# Antibody Fv substitutions against a 4Fe-4S ferredoxin-type protein

The target is a 4Fe-4S ferredoxin-type domain-containing protein from Candidatus Bathyarchaeota archaeon.

Target: MTSEKSYILTEKCKRCEVCPPIQACPSKAFYRFDPDYPPVVDLEMCLGCGTCVETCPHKAVILKKPA

Starting Fv, numbered sequentially along each chain: VH: EVKLLESGPGLVQPSQTLSLTCTVSGFSLPIPRDSWVRQPPGKGLEWIAAIYPGDYTAYNSALKSRLSINRDTSKSQVFLKMNSLQTEDTAIYFCTRSELLIGLEYWGPGTMVTVSS VL: DIQMTQSPPSLSASLGDKVTITCQASQDIDNELAWYQQKPGKAPRQLIRYTSELALGTPSRFSGSGSGRDFSFSISNVASEDIASYYCLQFRSSWTFGAGTKLEIK

Modelled complex:
């Protein structure tokens, strides 16, 4: 059984100083190691709920099946 | 079955603060978004605010400076606070609970708020 | 902010007609548009999500189409229970409702 997980479209990510998906993720699956880069998603922690898709103001996050 | 019920003061005076409560009962969606939408008499629908999983909040930009949305998951309640009421804030106020990405969606019956001297 | 221009503001139809309502977004919203029905004195009810997907319990005579900025909603075989106001909603960035369309039977 497959489920969709958060995937970051790096070309759309504006590397915002405050990243709403990091704040809003209920499982804290989004991490940011370097402010010059987009956040990364821990796929095991990701619930596939879509919160990040709705809260990113630049629509840089989608749900898709992992490869 | 999920049910929502709004409660509030009914009649308030200008400059006062509105406090609304939405009580959610029945089978609960596991990771919901809760929202408030209002409708002035005889007019269209206006989205006001949302609270996301993780307690992230979003507001209608025209109203944002006067709004606060909060949630108490232990009591299954969602709250709306609106400061500095004016007569144009007279409306039916609805709460909603939905799956993310506009999935299954439930609405309360709405509560009328009249702002009048 | 994304603005939604909904047309027409009102419609008069005979039973059995096909009616069409349109919404135009001020910017590209992909397919992130829903249609709602609101009967007098009632809360809105979601009829269609993601432009064309019927919500649970929506009769098949309701349909939606479009993409990007231009969207249409149609009712085939208009029935008396379809007397209501209809709203589009964009949910790509925040939420913005169209101004609504009141459907009446002549």
């Amino acid at each position: 059984m497959t489920s969709e997980k958060s995937y970051i479209l790096t070309e759309k990510c504006k590397r915002c100083e405050v990243c709403p998906p990091i704040q809003a993720c209920p499982s804290k699956a989004f991490y940011r190691f370097d402010p010059d880069y987009p956040p990364v998603v821990d796929l095991e922690m990701c619930l596939g709920c879509g919160t990040c898709v709705e809260t990113c103001p630049h629509k840089a996050v989608i749900l898709k099946k992992p490869a | 079955e999920v049910k929502l019920l709004e409660s509030g003061p009914g009649l308030v005076q200008p400059s006062q603060t509105l406090s609304l409560t939405c009580t959610v009962s029945g089978f609960s969606l596991p990771i919901p978004r809760d929202s408030w939408v209002r409708q002035p008499p005889g007019k269209g629908l206006e989205w006001i605010a949302a609270i996301y999983p993780g307690d992230y909040t979003a507001y209608n930009s025209a109203l944002k400076s006067r709004l606060s949305i909060n949630r108490d998951t232990s009591k299954s309640q969602v709250f709306l606070k609106m400061n500095s009421l004016q007569t144009e804030d007279t409306a039916i106020y609805f709460c909603t609970r939905s799956e993310l990405l506009i999935g299954l969606e439930y609405w309360g019956p709405g509560t009328m708020v009249t702002v009048s001297s | 902010d994304i603005q939604m221009t909904q047309s027409p503001p009102s419609l008069s139809a005979s039973l059995g007609d096909k009616v069409t309502i349109t919404c135009q977004a001020s910017q590209d919203i992909d397919n992130e548009l829903a249609w709602y029905q609101q009967k007098p004195g009632k809360a809105p009810r979601q009829l269609i999500r993601y432009t064309s997907e019927l919500a649970l319990g929506t009769p098949s005579r309701f349909s939606g189409s479009g993409s990007g900025r231009d969207f249409s909603f149609s009712i085939s075989n208009v029935a008396s229970e379809d007397i209501a106001s209809y709203y589009c909603l964009q949910f790509r960035s925040s939420w913005t409702f169209g101004a609504g369309t009141k459907l009446e039977i002549k």

All structures and binding effects are computed predictions, not measurements.

## Design 1: heavy Y52R and L100N, light R92Q

In the starting Fv, the initial reference, heavy Y52 contacts target T51, E54 and T55, heavy L100 covers target C49–T51 and E54, and light R92 meets target K59. Of the two designs, the reference is the better predicted binder. The variant cannot be placed reliably, perhaps because polar side chains replace large packing surfaces.

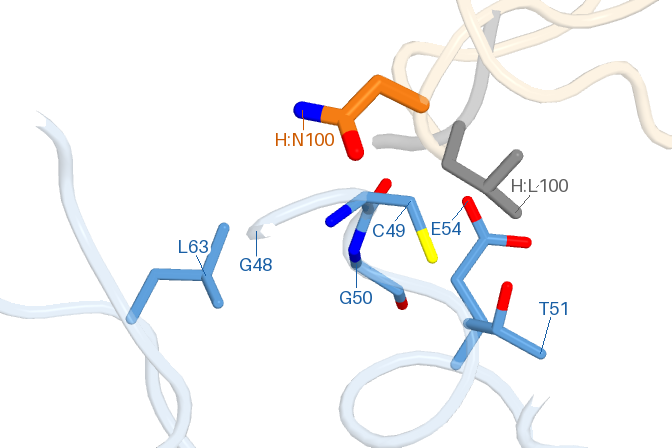
Heavy L100N overlaid on the reference pose (old side chain gray, new orange), with target C49, T51 and E54 (blue). Throughout, dashed lines are the polar contacts of just the one model drawn; the text follows the consensus of the predictions, so the two can differ.

## Design 2: heavy I31F, L100G and I102P

Heavy I31 contacts target L47 and C49, heavy L100 covers the patch around target G50, and heavy I102 grazes target E54. The predicted effect is weaker binding. The pose is uncertain; glycine removes a side chain and proline restricts the backbone, so CDR-H3 may change shape.

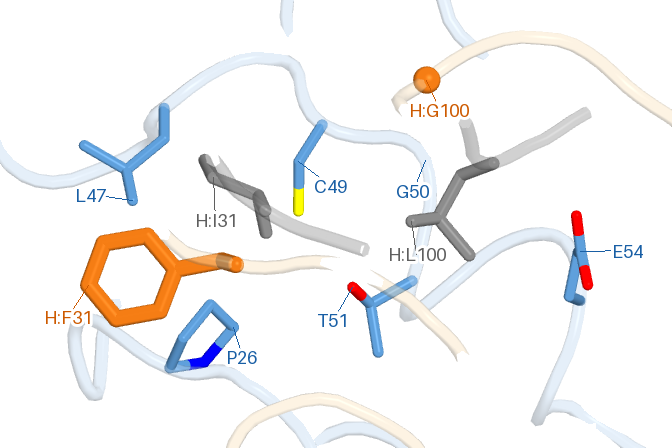
Heavy I31F and L100G overlaid on the reference pose, with target L47, C49 and G50.

## Design 3: light E32F and R92F

Light E32 forms a salt bridge with target K59, which light R92 also touches. The substitutions are expected to raise affinity greatly, and this design becomes the reference.

Both rings lie against target K59, and light F92 adds a backbone hydrogen bond to it and contact with target H58. Light S93 gains target P57, while heavy I31 loses target L47. The rings plausibly suit the lysine's hydrocarbon stem, and removing arginine may relieve charge repulsion.

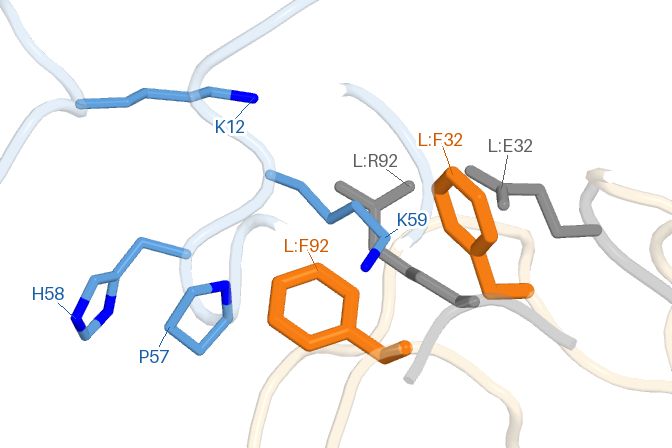
Light E32F and R92F with target H58 and K59.

## Design 4: heavy S98Y, L100F and G103R

Heavy L100 contacts target G50, T51 and E54; heavy S98 and G103 make no lasting contact. The variant is predicted to bind better than the reference and replaces it.

Heavy F100 covers target G50, V53, E54 and L63, while the other new residues remain unengaged. Heavy R33 gains a hydrogen bond to the target C49 backbone, and heavy Y52 loses one to target E54. The ring's reach toward hydrophobic residues may help, although its effect is not isolated.

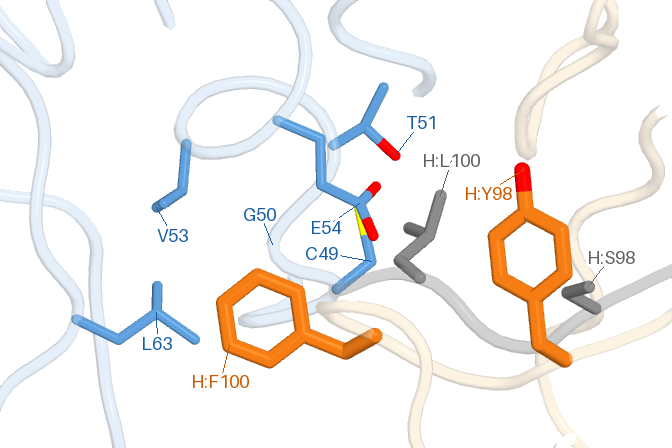
Heavy L100F and S98Y with target V53, E54 and L63.

## Design 5: heavy G54R, light F32L and F92R

Heavy G54 brushes target P26, and both light phenylalanines contact target K59. Binding is predicted to become much weaker. No dependable pose emerges; losing both rings and restoring a positive charge near the lysine may be responsible.

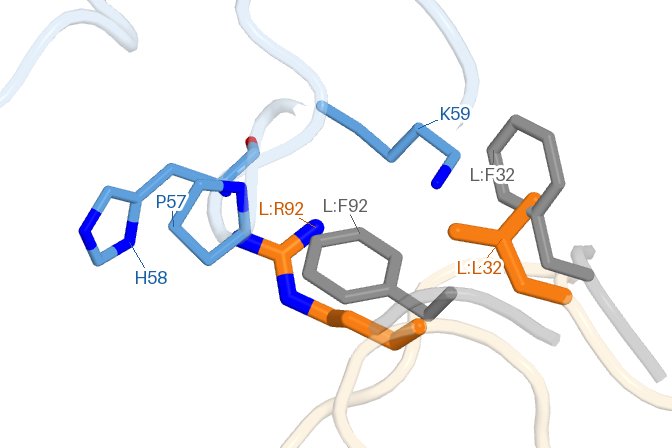
Light F32L and F92R overlaid on the reference pose, with target P57–K59.

## Design 6: heavy P53S, light F92R and S93Y

Heavy P53 skims target A24, P26 and T51, while light F92 and S93 together cover target P57–K59. These substitutions are expected to lower affinity sharply.

Heavy S53 meets target P26, light Y93 spans target T55–P57, and light R92 touches target K59 and hydrogen-bonds to the target V53 backbone. These contacts apparently cannot offset the lost aromatic packing at target K59 and lost backbone hydrogen bonds to target K59 and E54.

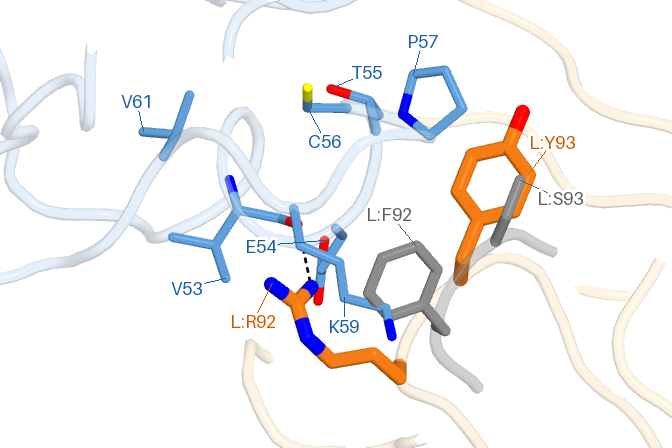
Light F92R and S93Y with target V53, P57 and K59.

## Design 7: heavy R33N and Y56N, light F92W

Heavy R33 bonds to target C49 and E54, heavy Y56 covers target Q23, A24 and T55, and light F92 meets target H58 and K59. The reference is by far the better predicted binder. The variant's placement is unresolved, but asparagine probably replaces neither arginine's charge nor tyrosine's surface.

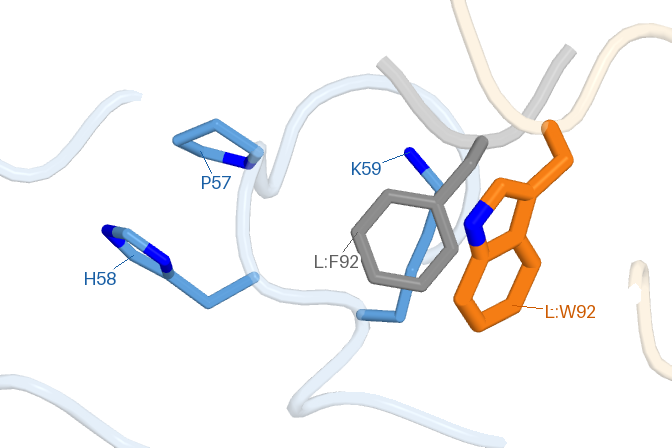
Light F92W with target P57–K59.

## Design 8: heavy Y52H and G54S, light D30A

Heavy Y52 contacts target T51, E54 and T55, heavy G54 grazes target P26, and light D30 pairs with target K12. The expected effect is much weaker binding. Without a reliable pose, the smaller ring and the removed salt bridge are only candidate causes.

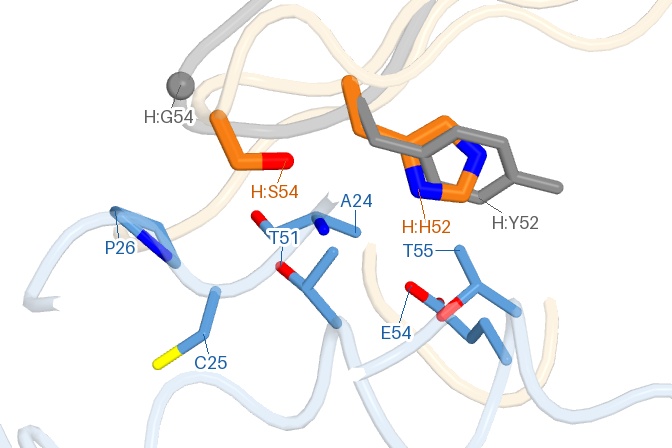
Heavy Y52H and G54S overlaid on the reference pose, with target P26, E54 and T55.

## Design 9: heavy Y56H, E99R and F100Y

Heavy Y56 rests on target Q23, A24 and T55, heavy E99 brushes target E54, and heavy F100 covers target G50, V53, E54 and L63. The combination is expected to reduce affinity greatly. The new contacts are uncertain, though a hydroxyl could be costly beside hydrophobic target V53 and L63.

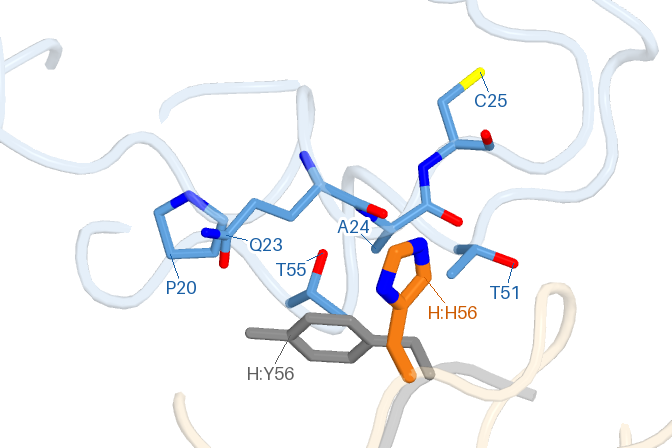
Heavy Y56H overlaid on the reference pose, with target Q23, A24 and T55.

## Design 10: heavy R33T, light S93I

Heavy R33 bonds to target C49 and E54, and light S93 touches target P57. Of the two designs, the reference is predicted to bind far better. Neither new residue holds a contact, and the pose shifts, plausibly because the arginine's salt bridge helps position the Fv.

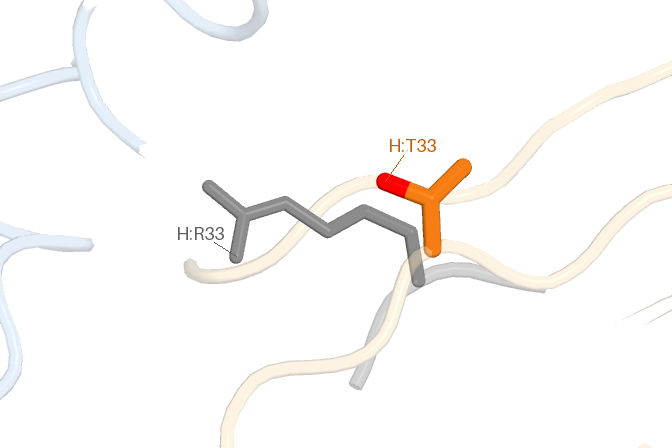
Heavy R33T, with the reference overlaid on the new pose and no target residue near enough to draw.

## Design 11: heavy G54R and L101F, light F92M

Heavy G54 skims target P26, heavy L101 contacts target V53 and E54, and light F92 meets target H58 and K59. Modelled binding becomes much weaker. The Fv has no well-defined placement; added heavy-chain bulk or the missing light-chain ring could contribute.

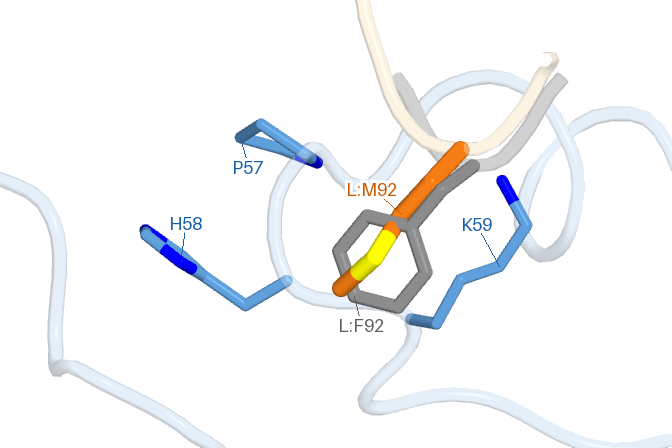
Light F92M overlaid on the reference pose, with target P57–K59.

## Design 12: heavy F100L, light D30T and F92T

Heavy F100 covers the patch around target V53, light D30 pairs with target K12, and light F92 contacts target H58 and K59. The substitutions are expected to lower affinity substantially.

In a shifted pose, heavy L100 reaches only target C49, light T30 merely grazes target K12, and light T92 meets target K59 without the hydrogen bond. Losses at these separate sites probably add up.

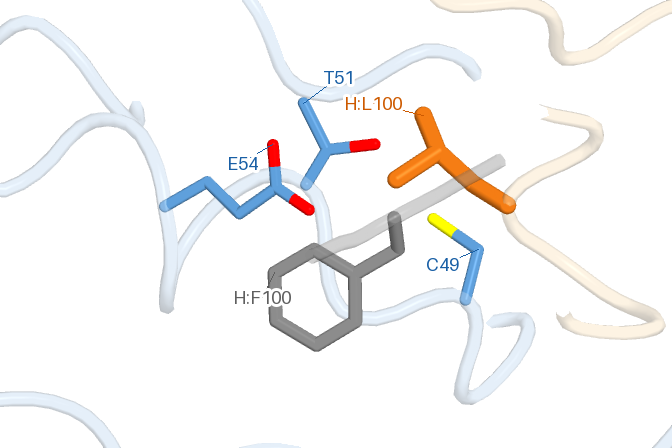
Heavy F100L with target C49, T51 and E54, the reference overlaid on the new pose.

## Design 13: heavy R33K, light F32E and S93Y

Heavy R33 engages target C49 and E54, light F32 target K59, and light S93 target P57. The better predicted binder, by a wide margin, is the reference.

Heavy K33 and light E32 form salt bridges with target E54 and K59, respectively, and light Y93 retains target P57. However, the pose shifts and heavy F100 leaves target V53, suggesting that charge pairing does not make up for lost packing.

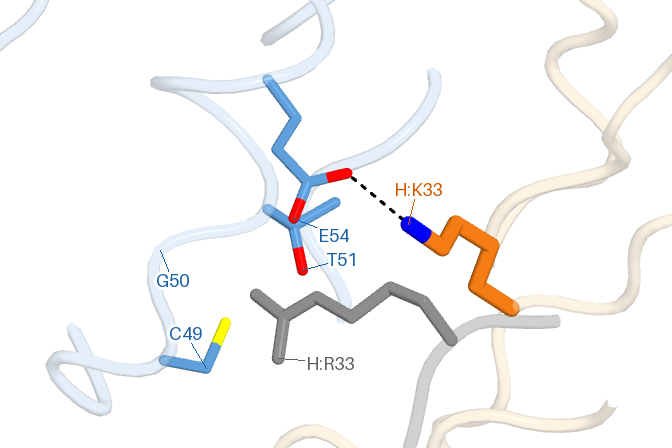
Heavy R33K with target C49 and E54.

## Design 14: heavy Y52H and L101K, light F32W

Heavy Y52 contacts target T51, E54 and T55, heavy L101 target V53 and E54, and light F32 target K59. The predicted result is far weaker binding.

Heavy H52 hydrogen-bonds to target E54 but loses target T51, light W32 adds target V53, and heavy K101 disengages. Losing the leucine's packing and its backbone hydrogen bond to target E54 may outweigh the gains.

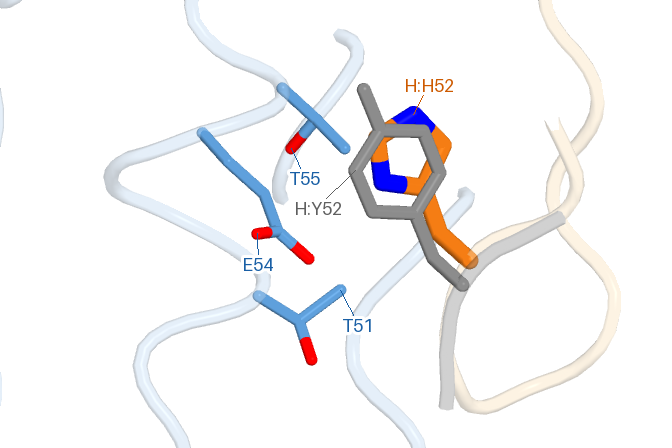
Heavy Y52H with target T51, E54 and T55.

## Design 15: heavy P32S, Y52W and L104T

Heavy Y52 lies against target T51, E54 and T55; heavy P32 and L104 have no persistent contact. The substitutions are expected to raise affinity, and this design becomes the reference.

Heavy W52 contacts target E54 and T55, hydrogen-bonding to the former. The pose shifts: the heavy G54 backbone gains a hydrogen bond to target Q23, while heavy R33 loses its bond to target C49. The indole may help by combining a donor with a broad surface, although heavy S32 and T104, still unengaged, could act indirectly.

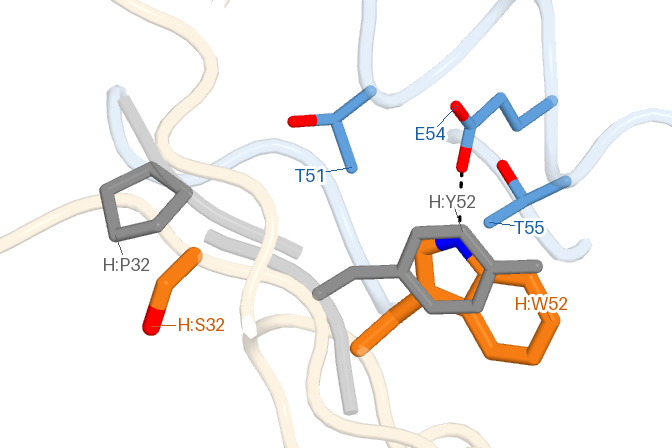
Heavy Y52W and P32S with target T51, E54 and T55.

## What the predictions favor

Design 15 is the best overall and is predicted, with a confidently modelled interface, to bind far better than the starting Fv. It carries heavy P32S, Y52W, S98Y, L100F, G103R and L104T, and light E32F and R92F.

Final Fv: VH: EVKLLESGPGLVQPSQTLSLTCTVSGFSLPISRDSWVRQPPGKGLEWIAAIWPGDYTAYNSALKSRLSINRDTSKSQVFLKMNSLQTEDTAIYFCTRYEFLIRTEYWGPGTMVTVSS VL: DIQMTQSPPSLSASLGDKVTITCQASQDIDNFLAWYQQKPGKAPRQLIRYTSELALGTPSRFSGSGSGRDFSFSISNVASEDIASYYCLQFFSSWTFGAGTKLEIK

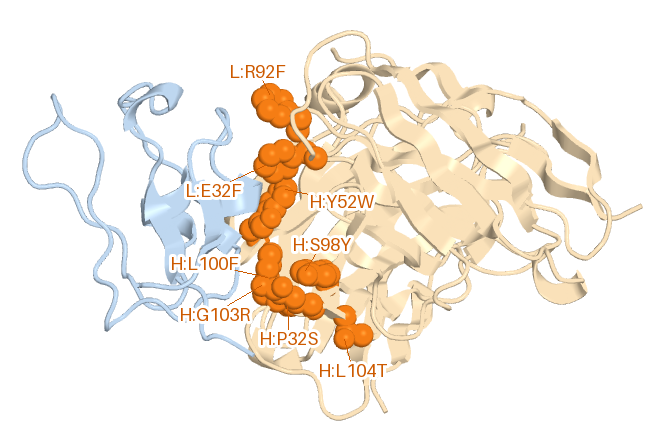
The final complex, with the target pale blue, the Fv pale orange and substituted side chains as orange spheres.

The predictions favor aromatic packing around target E54 and K59. Target E54 is best served by a salt bridge from heavy R33 and a hydrogen bond from heavy W52, with heavy F100 covering it and target C49–T51. Target K59 favors phenylalanines at light 32 and 92. Around these, heavy Y56 covers target P20, Q23 and T55, heavy I31 meets target P26 and C49, and light D30 and heavy R103 form salt bridges with target K12 and E4, respectively.

Because substitutions come in groups, individual preferences remain inferences. The predictions disfavor replacing heavy R33, even with lysine, changing heavy Y56, heavy L101 or light D30, and placing histidine or arginine at heavy 52. They also argue against smaller or more polar residues at heavy 100, and against giving up either light-chain phenylalanine, even for a salt bridge.